# Editing a nanobody against a chagasin domain protein

The starting design was a 115-residue nanobody (VHH) modelled against a proteinase inhibitor I42 chagasin domain-containing protein from Chloroflexota, possibly a single domain of it. All structures and effects on binding described here were computed, not measured.

Target: MPGSVWRITSPKANETLDGVLPIVGTADFRPEDVQFYKFELGMPRADNPNEFDWVTLGETRNTPVINGQMEWLYANGLPPGTYILRLILVQWDGNYVGQPYEVAFTIAR

Starting nanobody: QVQLQESGGGLVQAGGSLRLSCAASGSIVSKAVTTWYRQAPGKQREWVATMLNEEYLIYASSVEGRFTLSRDNAKNTVYLQMNSLKPEDTAVYYCNLVDKGVEYWGQGTQVTVSS

This is the structural model for those sequences.
Amino acid sequence: MPGSVWRITSPKANETLDGVLPIVGTADFRPEDVQFYKFELGMPRADNPNEFDWVTLGETRNTPVINGQMEWLYANGLPPGTYILRLILVQWDGNYVGQPYEVAFTIAR
Amino acid sequence: QVQLQESGGGLVQAGGSLRLSCAASGSIVSKAVTTWYRQAPGKQREWVATMLNEEYLIYASSVEGRFTLSRDNAKNTVYLQMNSLKPEDTAVYYCNLVDKGVEYWGQGTQVTVSS
């Protein structure tokens, strides 16, 4: 979609995380083009940590955000491993706008 | 201000069962990420189980298949059902809830499993 912008500014890629962290960035779009945005957390599989089970994180949201907090990441409840956080804009027909914006991070304990 | 109260701990023989409860004083349980931890004397606090949402429940390998998370949104309460208890499950169990960036802890409830 021309004019749509979506990115995660914090957390940064490949950080080691703990605690409760704001997810900060941008989801800027026209409501006539984008129904909502959401976050998903890629949970590493125990039998293959390079494969992920995707879990919706928090709520779907439909109010644009520019350089602000969009959601919470609850890193303190995650077992050790490498995870992927992704931001997805969903159109009214159910298709994604472009590609999800992805950030990998690590839990070490 | 939300407060958490754990209950349901006690003394039980190995192989027995207990159900721990974590009651919140506000209507936050339906949206919160819920985690149980435990700590035995002289040991580091150990992660036990996390409910990210009703569809995604994660358990430590030491308790998987024996412990089950659930919640009752009408009662603002989260449960940890503990079956097939072993002496190594002896610890103080802590409930943790995180909602909208605010972290809440209970005071803990003692679980003692005798052989």

Numbering is sequential along each chain and follows no antibody scheme. In the nanobody's CDR2 loop, Leu52, Tyr56 and Ile58 covered a largely hydrophobic patch that included target Met43, Val55, Leu78 and Pro79. Binder Tyr37, Thr50, Asn96 and Glu103 hydrogen-bonded to the target loop at Asn76 and Gly77. CDR3 lay against target strand residues Val20, Trp72 and Tyr74, while Lys31 in CDR1 formed a salt bridge with target Glu59.

## Lys100Asn

Lys100Asn in CDR3 was predicted to be neutral, and the starting design remained the current lead. Lys100 had made backbone hydrogen bonds to target Trp72 and Tyr74, whereas asparagine only grazed them. The contacts did not explain why losing these bonds cost so little.

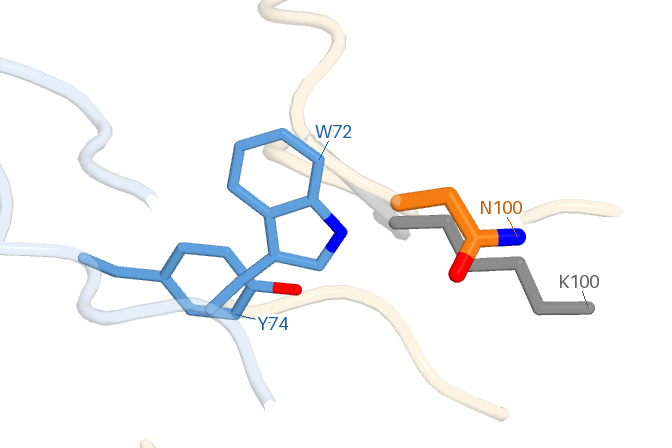
Lys100Asn beside target Trp72 and Tyr74, with the old side chain gray, the new one orange and target residues blue. Only one of the repeated predictions is pictured each time, with dashes for its possible hydrogen bonds; a bond that most other predictions lack is treated as absent in the text.

## Tyr56Phe and Val98Thr

Together, Tyr56Phe and Val98Thr gave a predicted gain and were carried forward. Phe56 kept tyrosine's packing against target Met43, Asp53 and Val55. In CDR3, Thr98 still rested on target Val20 and Tyr74 but added a hydrogen bond to Asn76, and binder Glu103 gained contact with target Val20. Threonine offers a hydroxyl on a valine-sized side chain, a plausible benefit, though this design did not separate the edits.

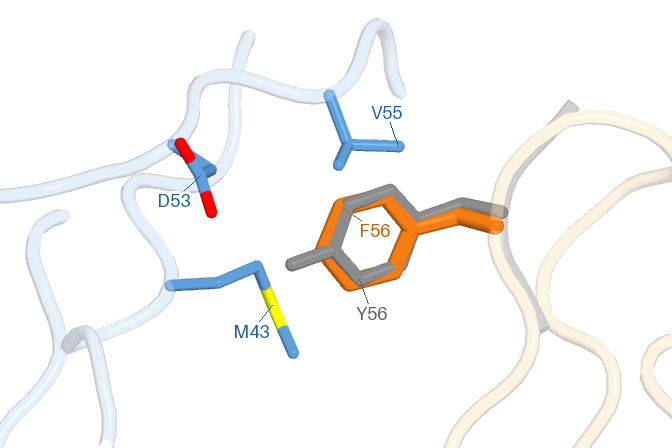
Tyr56Phe with target Met43, Asp53 and Val55.

## Thr35Glu and Gly101Thr

The modelled interface deteriorated sharply with Thr35Glu and Gly101Thr, and neither was kept. Thr35 in CDR1 had lightly touched target Asn76 and Gly77, while Gly101 in CDR3 had skimmed target Val20, Trp72 and Tyr74. The edited nanobody could not be placed reliably, so a buried charge or a crowded loop remained only possible causes.

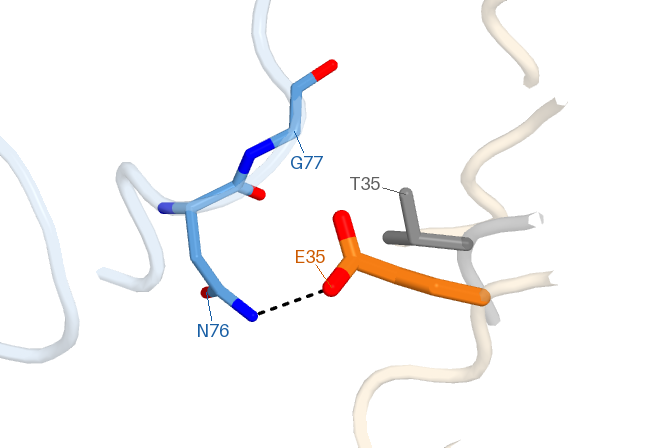
Thr35Glu near target Asn76 and Gly77.

## Thr50Glu and Asp99Gly

Thr50Glu with Asp99Gly was computed to be highly unfavorable and was dropped. Thr50 in CDR2 had packed against target Gly77 and hydrogen-bonded to its backbone, while Asp99 in CDR3 had scarcely reached target Tyr74. No dependable binding arrangement emerged. A long, charged glutamate may fit poorly so close to the target backbone, but its effect was not isolated.

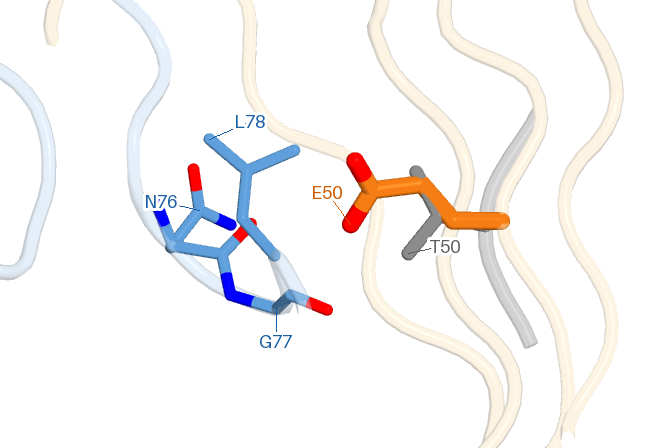
Thr50Glu alongside target Asn76, Gly77 and Leu78.

## Leu52Met and Thr98Ile

The combination of Leu52Met and Thr98Ile was expected to hurt binding, so the current lead stood. Leu52 had nestled against target Met43 and Leu78, and the new geometry was uncertain. Methionine is more flexible than leucine, and isoleucine lacks a hydroxyl to offer target Asn76; either change could have contributed.

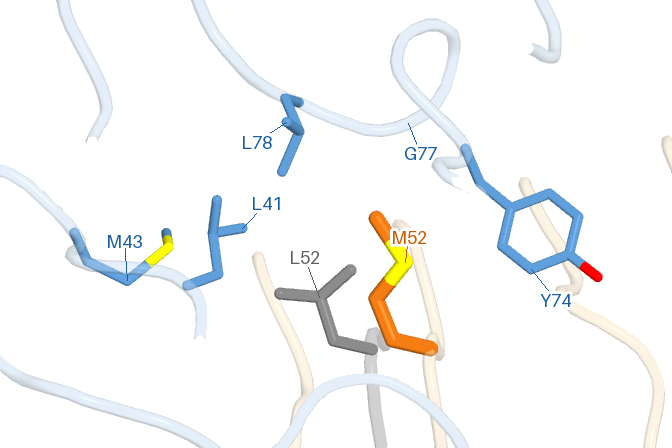
Leu52Met among target Leu41, Met43, Tyr74, Gly77 and Leu78.

## Thr98Val

Thr98Val alone produced a predicted loss and was not adopted. It restored the original valine while retaining Phe56, and left the nanobody's placement in doubt. Since valine and threonine are similar in shape, the result suggested that threonine's advantage lay in its polarity, perhaps through the hydrogen bond to target Asn76.

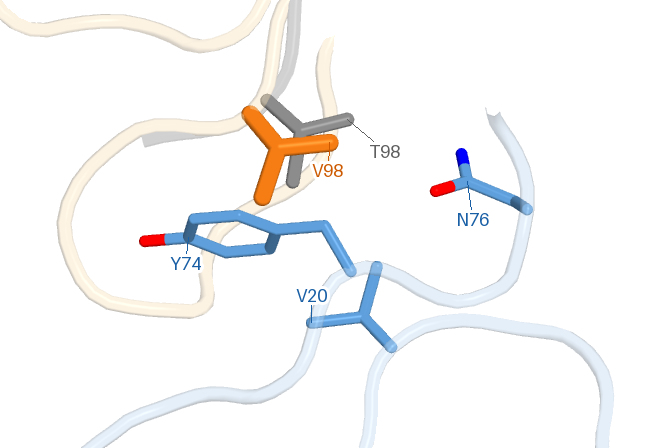
Thr98Val with target Val20, Tyr74 and Asn76.

## Thr98Leu and Gly101Arg

Thr98Leu and Gly101Arg were predicted to be severely damaging as a pair and were discarded. Both enlarged CDR3 residues that had faced target Val20 and Tyr74, and leucine also gave up threonine's hydroxyl. Crowding was a reasonable guess, but there was no trustworthy model of the complex to confirm it.

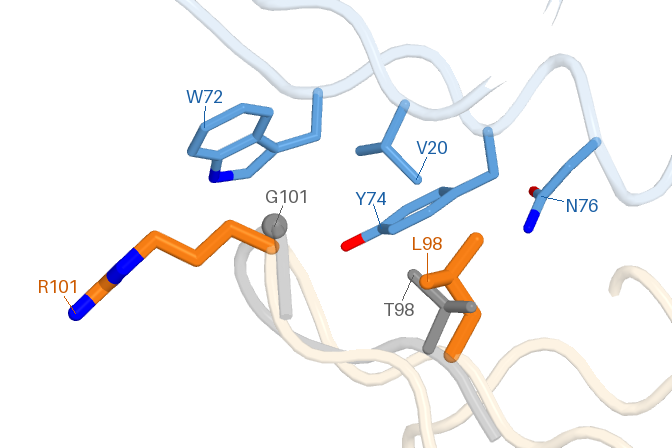
Thr98Leu and Gly101Arg near target Val20, Trp72, Tyr74 and Asn76.

## Thr98Gly

Thr98Gly brought a large predicted gain, and this design became the current lead. Glycine surrendered the packing against target Val20 and the hydrogen bond to Asn76, keeping only a glancing contact with Tyr74. In exchange, binder Asp99 and Gly101 each gained a backbone hydrogen bond to target Tyr74. Removing the side chain probably gave CDR3 the room or flexibility to settle against the target strand, which appeared to be worth more than threonine's own contacts.

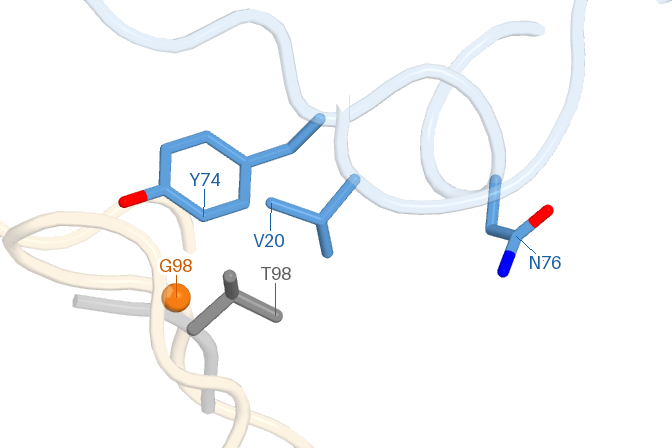
Thr98Gly beside target Val20, Tyr74 and Asn76.

## Thr50Val and Gly98Ile

A design carrying Thr50Val and Gly98Ile showed a large predicted loss and was set aside. Its binding geometry could not be established. Valine removed the hydroxyl from a position that had hydrogen-bonded to target Gly77, while isoleucine put bulk back where its removal had helped. Either could have unsettled the interface.

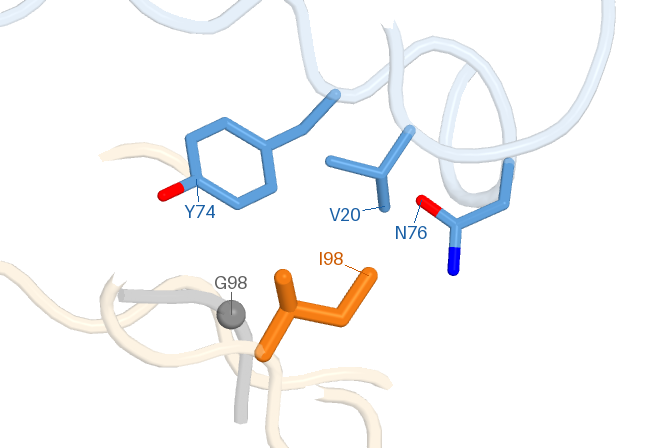
Gly98Ile with target Val20, Tyr74 and Asn76.

## Asp99Tyr

With Asp99Tyr the modelled interface improved, and the edit joined the current lead. Tyrosine made a backbone hydrogen bond to target Tyr74 just as aspartate had, so the contacts did not account for the gain. Removing a negative charge beside the interface may have lowered the cost of shedding water there.

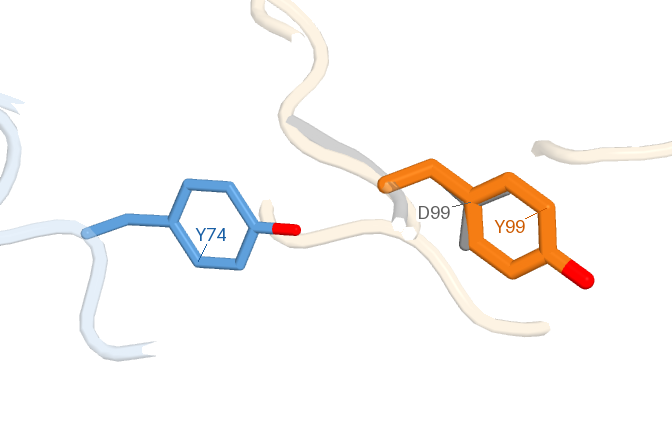
Asp99Tyr next to target Tyr74.

## Thr50Leu

Thr50Leu was computed to be strongly unfavorable and was not retained. Leucine still lay against target Gly77 but lost threonine's hydrogen bond to its backbone. Binder framework residue Trp47 picked up a bond to that backbone, while binder Ile58 lost contact with target Met43. This single edit suggested that the site suited a small polar side chain, and that a bulkier one disturbed its neighbors.

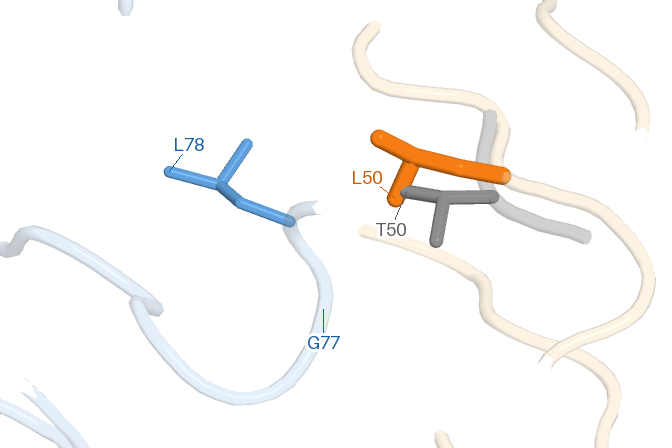
Thr50Leu against target Gly77 and Leu78.

## Leu52Arg and Asn53Ala

Leu52Arg plus Asn53Ala, both in CDR2, was expected to hurt badly, leaving the current lead unchanged. Leu52 had been contacting target Met43, Val55 and Leu78, and Asn53 had hydrogen-bonded to the backbone of target Thr56. The new complex was too uncertain to interpret, but arginine brought charge to a hydrophobic site and alanine had no side-chain group for hydrogen bonding.

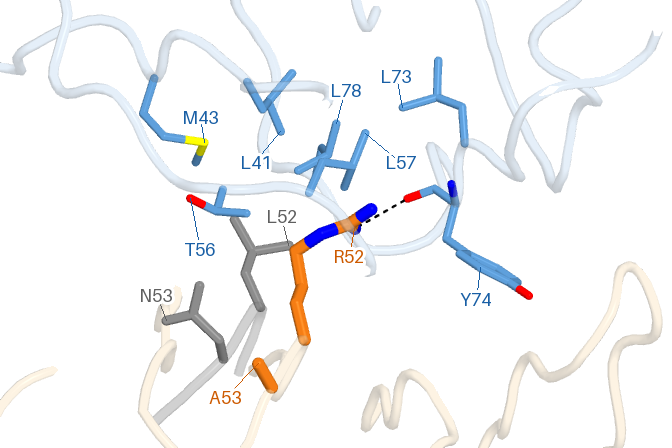
Leu52Arg and Asn53Ala amid target Leu41, Met43, Thr56, Leu57, Leu73, Tyr74 and Leu78.

## Phe56Arg and Gly98Val

Pairing Phe56Arg with Gly98Val caused a steep predicted loss, and the design was rejected. Phe56 had covered target Met43, Asp53 and Val55, and Gly98 had only brushed target Tyr74. Valine may have undone the close approach of CDR3, although without a reliable structure or separate edits the loss could not be assigned.

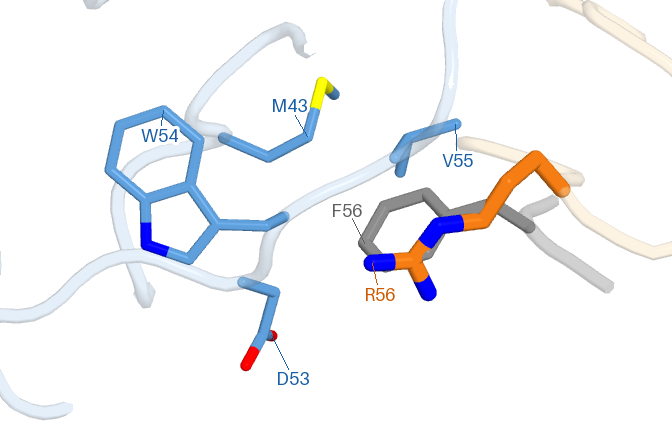
Phe56Arg near target Met43, Asp53, Trp54 and Val55.

## Val33Ile

Val33Ile in CDR1 was predicted to be damaging, so valine stayed. Both side chains packed against target Tyr74, but with isoleucine, binder Asn53 lost its hydrogen bond to the backbone of target Thr56. The extra carbon apparently found no new partner and may have nudged neighboring CDR2 out of position.

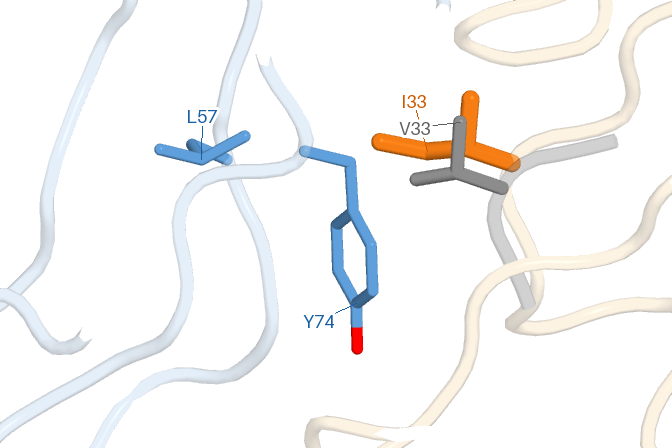
Val33Ile with target Leu57 and Tyr74.

## Thr35Met and Phe56Arg

Thr35Met and Phe56Arg were jointly predicted to be advantageous, and both entered the current lead. Methionine's longer side chain packed against target Asn76 and Gly77, where threonine had hardly reached Gly77. Arg56 preserved contact with target Met43 and Val55 and formed a salt bridge with Asp53, its hydrocarbon stem and charged tip suiting that mixed surface. Neither edit could be credited alone, but the result pointed to Gly98Val as the likelier problem in the earlier Arg56 design.

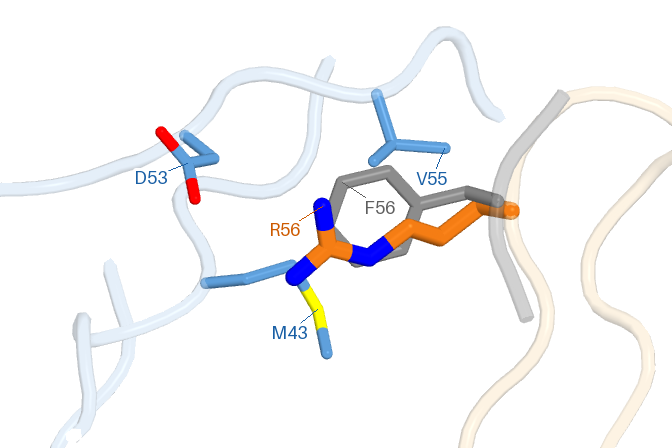
Phe56Arg beside target Met43, Asp53 and Val55.

## Leu52Tyr and Arg56Val

After Leu52Tyr and Arg56Val, the modelled interface deteriorated greatly, and both were dropped. Tyr52 exchanged leucine's contacts with target Met43 and Val55 for Leu57, Tyr74 and Leu78, adding a hydrogen bond to the Tyr74 backbone. Binder Val56 touched only target Val55, losing Met43 and the Asp53 salt bridge. The new contacts seemingly could not compensate for those given up.

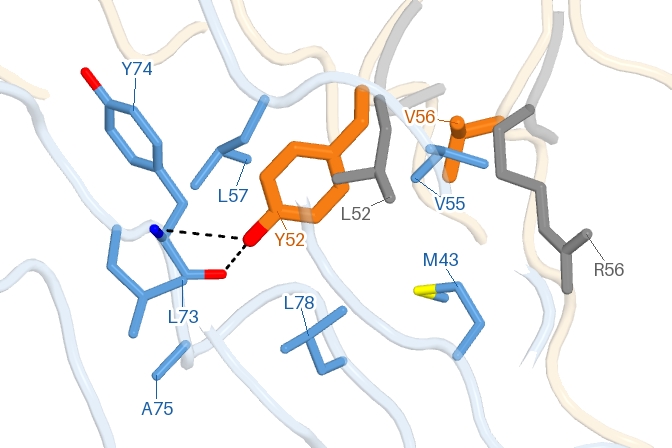
Leu52Tyr and Arg56Val among target Met43, Val55, Leu57, Leu73, Tyr74, Ala75 and Leu78.

## Ile58Val and Gly101Lys

Ile58Val combined with Gly101Lys was computed to be very unfavorable and went no further. Ile58 had spanned target Met43 and Pro79, and the backbone of binder Gly101 had bonded to target Tyr74. The prediction gave no credible placement. Valine might have been too short to span the gap, or lysine might have distorted CDR3.

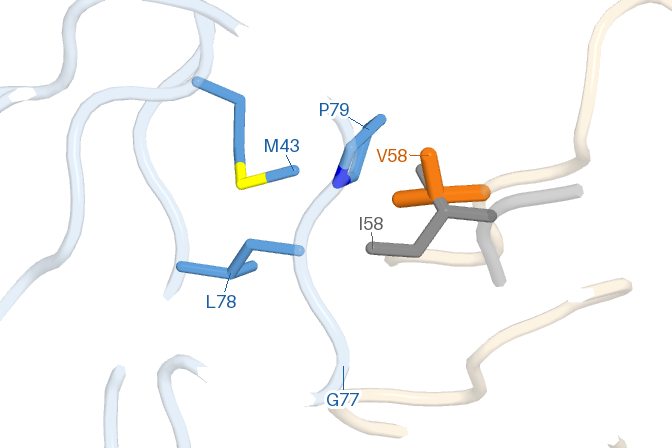
Ile58Val with target Met43, Gly77, Leu78 and Pro79.

## Met35Phe and Gly101Arg

Met35Phe and Gly101Arg led to a heavy predicted loss, and the current lead was kept. Met35 had fitted against target Asn76 and Gly77, where a rigid ring might be harder to accommodate. Arginine replaced the glycine that had bonded to target Tyr74. With the new binding mode unresolved, either edit could have been responsible.

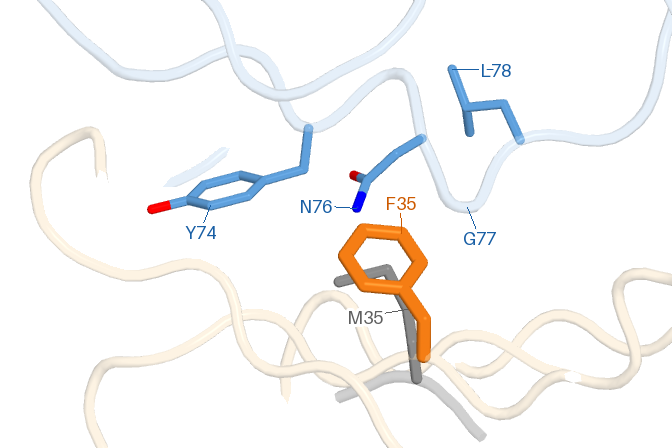
Met35Phe near target Tyr74, Asn76, Gly77 and Leu78.

## The resulting design

The best design overall carried Thr35Met, Tyr56Arg, Val98Gly and Asp99Tyr relative to the start. It showed a large predicted gain over the starting nanobody, and its interface was modelled with confidence.

Final nanobody: QVQLQESGGGLVQAGGSLRLSCAASGSIVSKAVTMWYRQAPGKQREWVATMLNEERLIYASSVEGRFTLSRDNAKNTVYLQMNSLKPEDTAVYYCNLGYKGVEYWGQGTQVTVSS

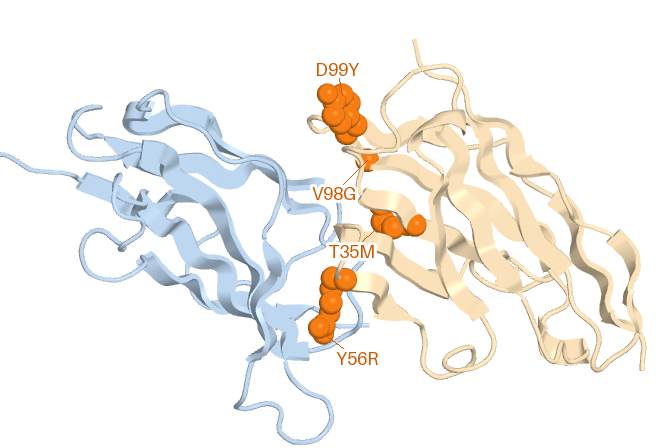
The whole final complex, with the target pale blue, the binder pale orange and side chains that differ from the start as orange spheres.

## What the predictions favor

Along target Tyr74, the predictions favored backbone hydrogen bonds from binder residues 99 to 101. At position 98, glycine was preferred to threonine and threonine to valine, while tyrosine did better than aspartate at 99. Every design that replaced Gly101 fared much worse, though each carried a second edit. Nearby, Val33 was preferred to the larger isoleucine.

At the target's Asn76 and Gly77 loop, the favored arrangement combined a small hydrogen-bonding Thr50 with packing from Met35 and Trp47 and further bonds from Tyr37 and Glu103. Around target Met43, Val55 and Pro79, it used aliphatic Leu52 and Ile58, with binder Asn53 holding the backbone of target Thr56. Position 56 suited a side chain long enough to cover this patch, and arginine also paired with target Asp53.

The predictions argued most directly against leucine at binder position 50 and against restoring a side chain at 98. On the weaker evidence of paired edits, they also discouraged other replacements of Thr50, any tested change to Leu52 or Gly101, glutamate or phenylalanine at 35, and shortening 56 or 58 to valine.